User: The target is a two-component system response regulator from unclassified Verrucomicrobiae.

Target sequence: MTRECILMMADDDADDREFVREAFDASGFLGEFRYVEDGGALVDYLLEAKRNPRDPASPMPDLILLDLNMPRVDGYEALKRIKSDVGLRRIPIVVLSTSESESDIEKTYDEGVNSFITKPAGFNELVEMAGRLKKYWLELVKLPNGPAR

Starting minibinder: MKKKEEQKKELKKLSERAMNYIVRMYSKKEITEEQAEKALDEDLDYMERKFPAVGDKYMKEFRKEMKKALKEALKKQ

Computed backbone of the complex, before any changes:
């Protein structure tokens, strides 16, 4: 029995979320795409999902895409909250950012992210990025939520 | 002919998506004008390989139109 993969995006910009969703669709992603608009909403969603693991309105995501182009202090605070929680820190988090700043990369890894990716400037490269993320995180690796409902 | 017209339609559709994405990245100050121009060139190179039935002459003129459209769109940002 196969369940749909659940991919969460935290990004305050509806157009950015739509482009990323289009890129995943073009890459062949067949799972569920969910979004929140800021770091606080991300934490609130995850805590609700943890409290109500069988509620179909708040399924626990298999992967989180965190866009640091939203307020960065809010994103770092959400990372710290999530990675400090025993029930939540297991969820893989991939940061998408236009910054190639070494200090930004170091800071996000210090907070426990699983990957930091520079957001591509072109749409076809965005589709390629989505395909690589899908193949690695959602198809190749084993995730701790796999057998759970 | 039928394949050619189908590829022209898909070329236009994919190019509009690519343009909208690039302009958005520029408007948010996430890329420079030079980076936007390079990204469009690379997207069009990919499309030229993906849609060979449109023909070299059509693709050359299409590329000119897309580059002009990008410059105009960036000025409005």
């Amino acid at each position: 029995m196969t369940r749909e993969c659940i991919l969460m995006m935290a990004d305050d910009d509806a157009d950015d979320r739509e482009f990323v969703r289009e890129a995943f669709d073009a890459s062949g992603f067949l799972g569920e795409f969910r979004y929140v608009e800021d770091g606080g909403a991300l934490v609130d969603y995850l805590l609700e999902a943890k409290r109500n693991p069988r509620d179909p309105a708040s399924p626990m995501p298999d992967l989180i895409l965190l866009d640091l182009n939203m307020p960065r202090v809010d994103g770092y605070e959400a990372l710290k909250r999530i990675k400090s929680d025993v029930g939540l820190r297991r969820i893989p988090i991939v940061v998408l950012s236009t910054s190639e700043s070494e200090s930004d990369i170091e800071k996000t890894y210090d907070e426990g992210v699983n990957s930091f990716i520079t957001k591509p400037a072109g749409f076809n490269e965005l589709v390629e990025m989505a395909g690589r993320l899908k193949k690695y995180w959602l198809e190749l690796v084993k995730l701790p939520n796999g057998p759970a409902r | 002919m039928k394949k050619k017209e189908e590829q022209k339609k898909e070329l236009k559709k994919l190019s509009e998506r690519a343009m909208n994405y690039i302009v958005r990245m520029y408007s948010k100050k996430e890329i420079t004008e030079e980076q936007a121009e390079k990204a469009l060139d690379e997207d069009l190179d990919y499309m030229e390989r993906k849609f060979p039935a449109v023909g070299d002459k059509y693709m050359k003129e299409f590329r000119k139109e897309m580059k002009k459209a990008l410059k105009e769109a960036l000025k409005k940002q």

Every structure and binding effect discussed here is computed rather than measured.

After A18Y, Y21L and I31R, how well does this binder bind?

Advisor: Probably far less well than before. Originally, binder Y21 on helix 1 nestles against target F19, A121, G122, F123 and L126 and hydrogen-bonds to the P120 backbone. Binder A18 grazes target F123, and loop residue I31 rests on target A121. The variant has no reliable pose, so losing the aromatic ring is only one possible cause.

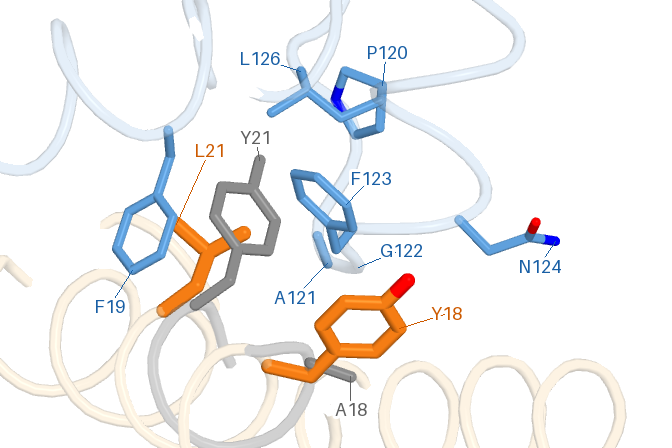
Y21L and A18Y near target F19, P120 and F123, with old side chains gray, new ones orange and target residues blue. The close-ups each come from a single predicted structure, whose polar contacts are dashed; a bond that most other predictions lack is treated as absent in the text.

User: Describe how the N20V, Y46T variant binds compared with the baseline, still the starting design.

Advisor: It is predicted to bind more tightly, and becomes the baseline. Like their predecessors, V20 on helix 1 touches target F19 and T46 on helix 2 touches target N124. Binder R17 now reaches F19 too. Nonpolar valine may suit that ring better than asparagine, though neither replacement is tested alone.

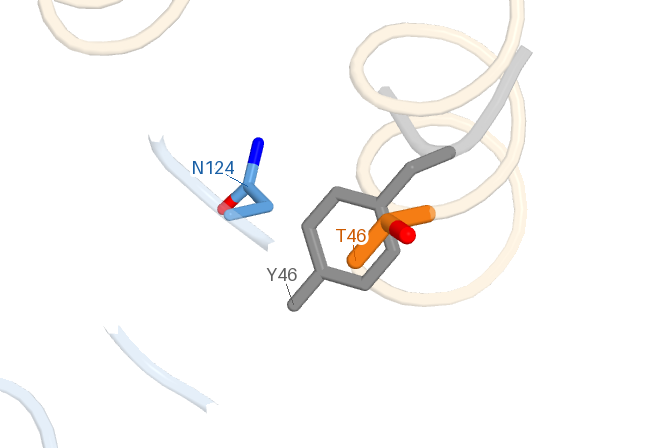
Y46T beside target N124.

User: I need a binder at least as good as the baseline. Does D43N clear that bar?

Advisor: No, it is predicted to fall far short. Binder D43 on helix 2 hydrogen-bonds to the backbone of target F123 and N124 and to the N124 side chain. The similarly sized but neutral asparagine yields no dependable pose, suggesting that this site needs a carboxylate to accept those bonds.

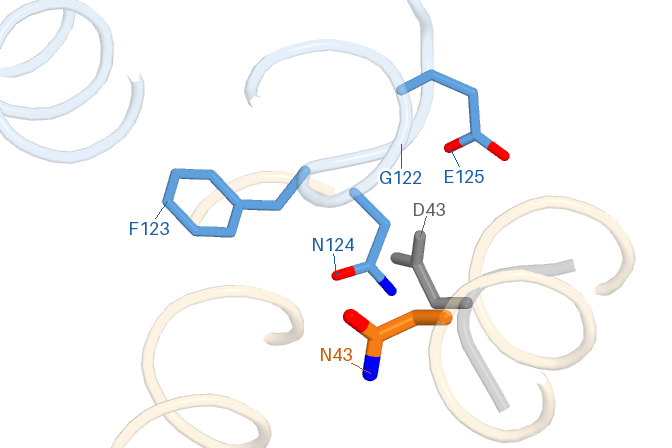
D43N beside target G122, F123 and N124.

User: How well does it bind after Y21R, I22Y and R24F?

Advisor: Probably far less well. These helix 1 replacements remove the Y21 ring and R24's salt bridges to target D13, D15 and D16, and enlarge I22, which only brushes target A121 and G122. With no trustworthy pose, their effects cannot be separated.

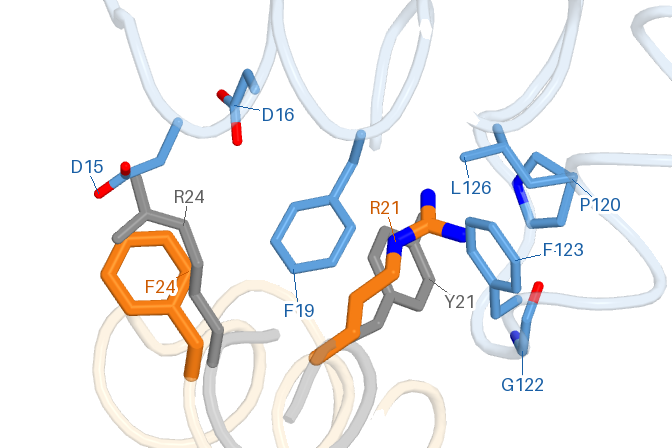
Y21R and R24F, laid onto the earlier design's pose, near target D15, D16, F19 and F123.

User: How does R17L with R24Q compare with the baseline?

Advisor: It is modelled to bind more weakly. On helix 1, R17 lies against target F19 and forms a salt bridge with E22, whereas L17 merely touches target E22 and F123. Q24 trades its salt bridges for a hydrogen bond to target D16. Either lost charge could matter on this acidic surface.

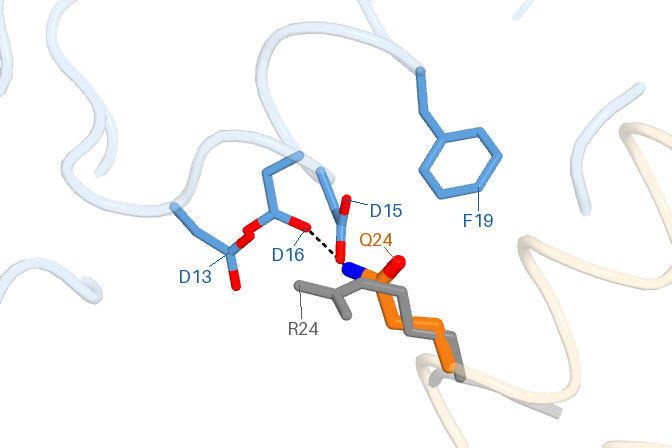
R24Q near target D13, D15, D16 and F19.

User: Does R17K with Y21F at least match the baseline?

Advisor: No, its predicted binding falls short. K17 keeps the bridge to target E22 but shifts from F19 to F123. F21 preserves the ring contacts but, lacking a hydroxyl, loses the bond to the target P120 backbone. Either could be responsible.

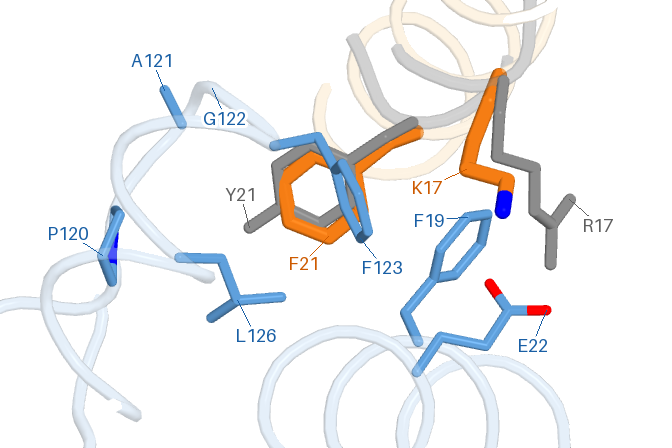
Y21F and R17K near target F19, E22, P120 and F123.

User: After Y21W and D43E, how well does it bind?

Advisor: Probably far less well, and the contacts don't explain why. W21 keeps most of tyrosine's packing and bonds to the backbone of target P120 and A121, while E43 retains the bonds to target F123 and N124. Glutamate's extra length might strain the fit.

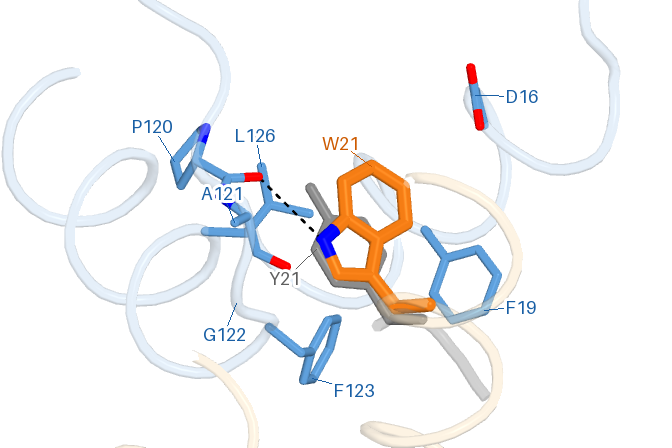
Y21W among target F19, P120, A121 and F123.

User: Describe how R24G binds relative to the baseline.

Advisor: It is predicted to bind about as well, and the baseline stays. G24 makes no lasting contact, so the bridges to target D13, D15 and D16 vanish, as does binder K28's bridge to D16. They apparently add little net benefit, perhaps because water competes for the charges. That makes R17L the likelier culprit in its pairing with R24Q.

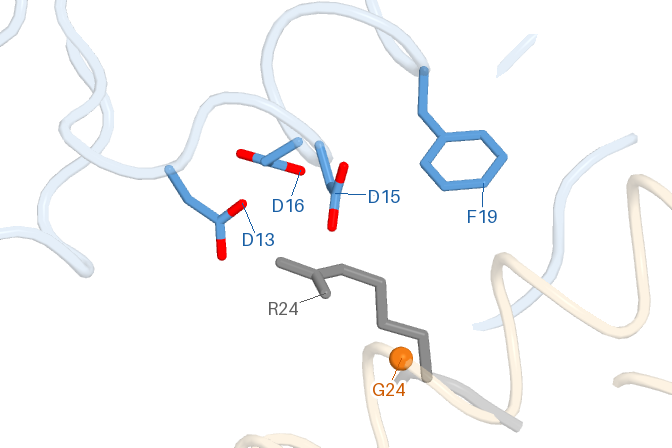
R24G near target D13, D15, D16 and F19.

User: Is a variant with R17Y, E30Q and T46L at least as good as the baseline?

Advisor: No, it is expected to fall short. Y17 contacts target F19, E22 and F123, but a hydrogen bond replaces the E22 salt bridge. In the binder's loop, Q30 still touches target T98, and L46 still meets target N124. The lost bridge is a plausible but unisolated cause.

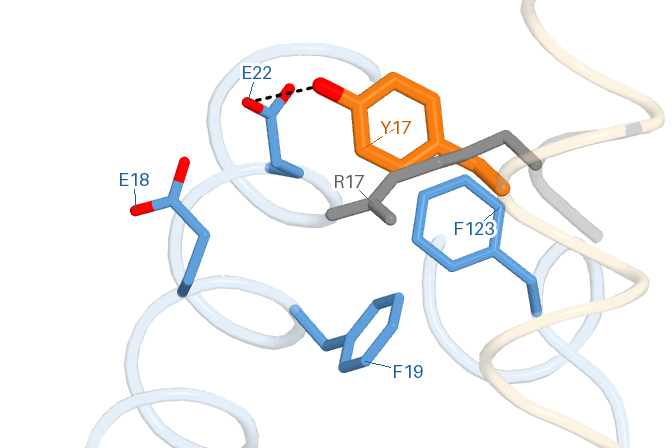
R17Y near target F19, E22 and F123.

User: How well does it bind with Y21W, R24K and E30Y?

Advisor: Probably better than before, and all three carry forward. The larger W21 keeps the bond to target P120, leaves A121 and reaches D16 and K119. K24 retains the aspartate bridges, and Y30 adds a hydrogen bond to target T98. Binder A18 gains contact with target F123, while D43 loses its packing against target N124. Credit cannot be divided, but tryptophan's presence here points to D43E in the earlier Y21W trial.

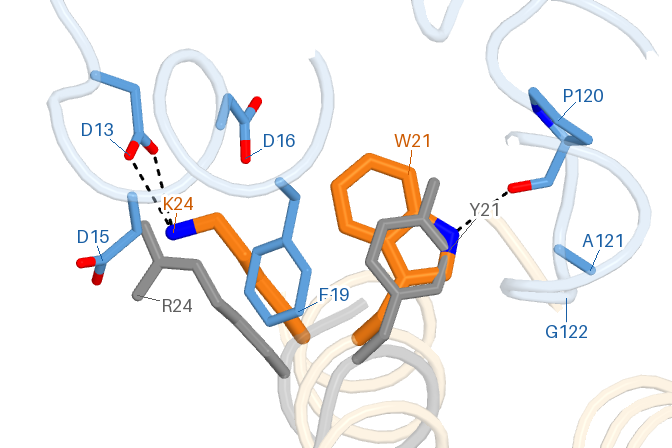
Y21W and R24K near target D13, D15, D16, F19 and P120.

User: How does R17H compare with this baseline?

Advisor: Its computed binding is weaker. H17 touches target F19 and F123 but offers E22 a hydrogen bond instead of a salt bridge, and binder W21 loses contact with target K119. Histidine is shorter and mostly neutral, so this lone replacement suggests that arginine's reach and charge matter.

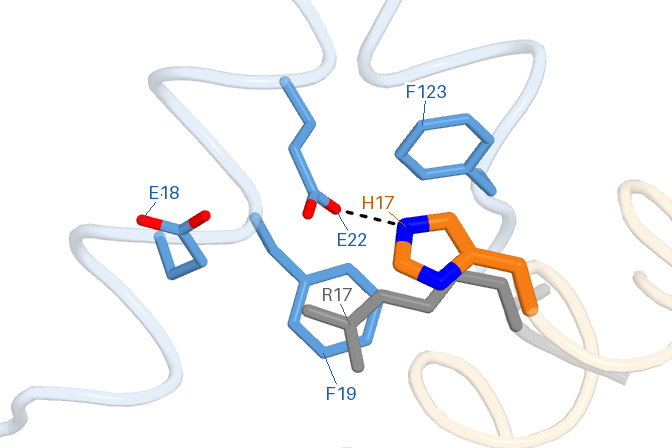
R17H near target F19, E22 and F123.

User: Does Y30S clear the bar set by the baseline?

Advisor: Yes, it is predicted to surpass it, and is kept. Both residues touch target T98, but serine hydrogen-bonds to its backbone, whereas tyrosine bonds to its side chain. A small hydroxyl-bearing residue may let the two loops fit together more closely.

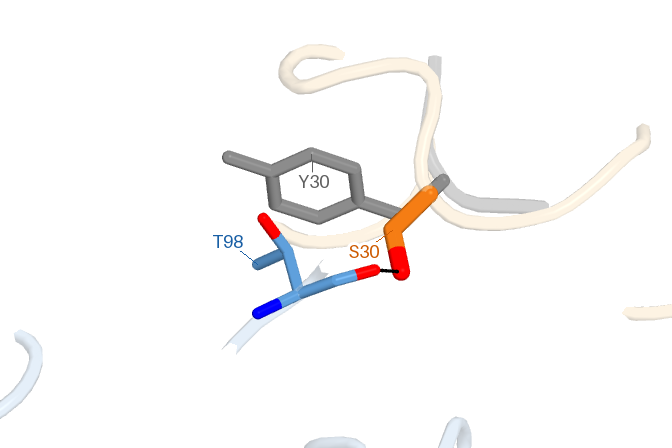
Y30S beside target T98.

User: After R17K and M25N, how well does it bind?

Advisor: Probably far less well. K17 still meets target F19 and E22. On helix 1, M25 only skims the target, while N25 bonds to the backbone of target P120 and A121. Binder S30, however, loses its bond to target T98. The contacts hardly explain so large a drop, though burying a polar amide may be costly.

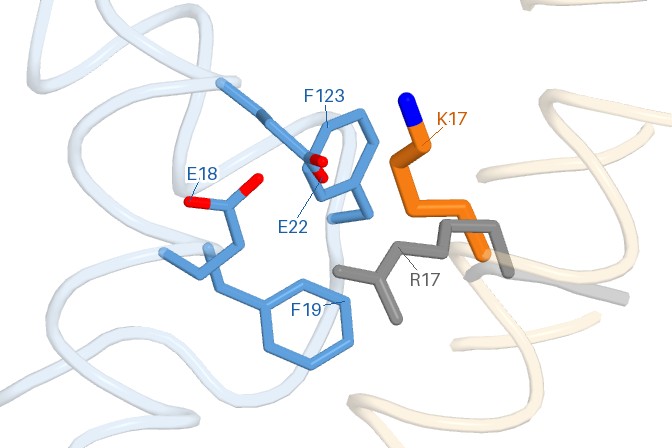
R17K near target F19, E22 and F123.

User: Describe how T46Y with M47F compares with the baseline.

Advisor: It is predicted to bind more weakly. Y46 touches target F123 and N124 but loses the hydrogen bond T46 now makes to N124. Its helix 2 neighbour F47 also reaches target F123, where methionine has no stable contact. The added bulk apparently fails to repay the lost bond.

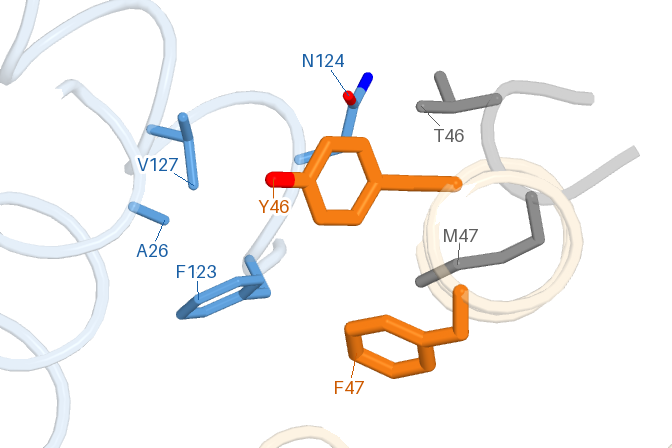
T46Y and M47F near target F123 and N124.

User: I need to match the baseline or beat it. Does K28L with S30V qualify?

Advisor: No, it falls far short in the predictions. K28 on helix 1 bridges to target D13 and D16, whereas L28 just grazes target T98. V30 still touches T98 but loses the backbone bond, and binder K24 loses its bridge to target D15. Nonpolar side chains seem ill suited to this polar patch.

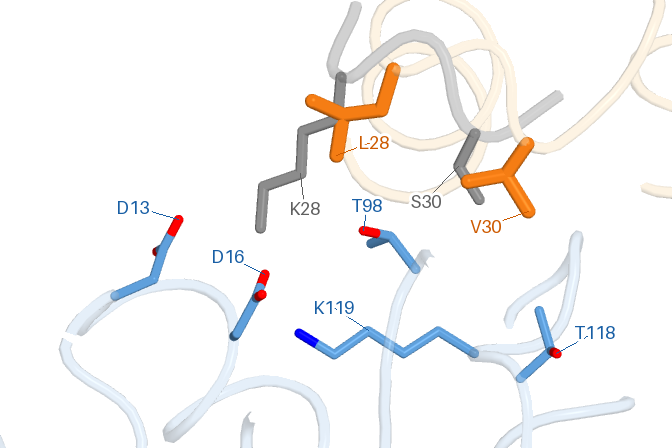
K28L and S30V near target D13, D16 and T98.

User: How well does it bind after S15A and K57S?

Advisor: Probably about as well as before, so the baseline stays. Neither binder position, on helices 1 and 3 respectively, holds a target contact before or after. Binder L14 gains contact with target F123, without evident benefit.

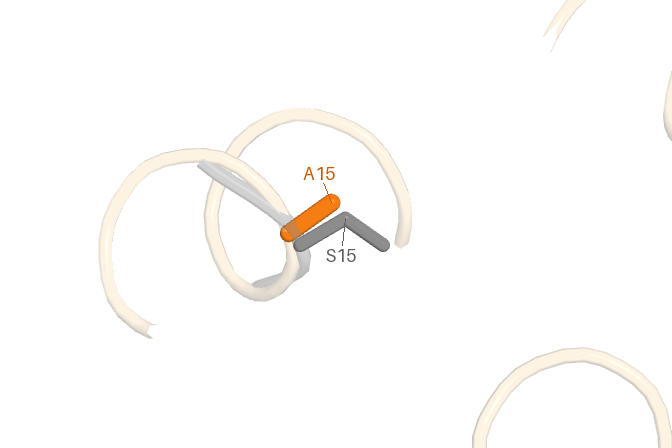
S15A, with no target residue close enough to be drawn.

User: Which design is best overall, and what does this target want?

Advisor: The best carries N20V, Y21W, R24K, E30S and Y46T, and is predicted to bind far better than the start, with a confidently modelled interface.

Final sequence: MKKKEEQKKELKKLSERAMVWIVKMYSKKSITEEQAEKALDEDLDTMERKFPAVGDKYMKEFRKEMKKALKEALKKQ

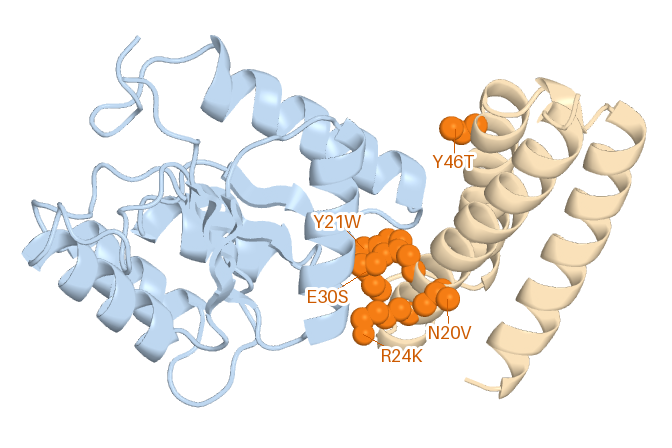
The final complex, with the target pale blue, the binder pale orange and side chains that differ from the start as orange spheres.

The predictions favor a hydrogen-bonding aromatic at binder position 21, set against target F19, F123 and L126 and bonded to the P120 backbone. They also favor aspartate at 43 for the target's F123 and N124 backbone, arginine at 17 for target F19 and E22, and serine at 30 for target T98. Valine at 20 and threonine at 46 help as a pair. Lysines at 24 and 28 face the target's aspartates, although position 24 tolerates glycine in an earlier baseline.

The predictions argue against neutralizing D43 or replacing R17. From combined replacements only, they also disfavor glutamate at 43, a nonaromatic residue at 21, asparagine at 25, nonpolar residues at 28 and 30, and bulky rings at 46 and 47.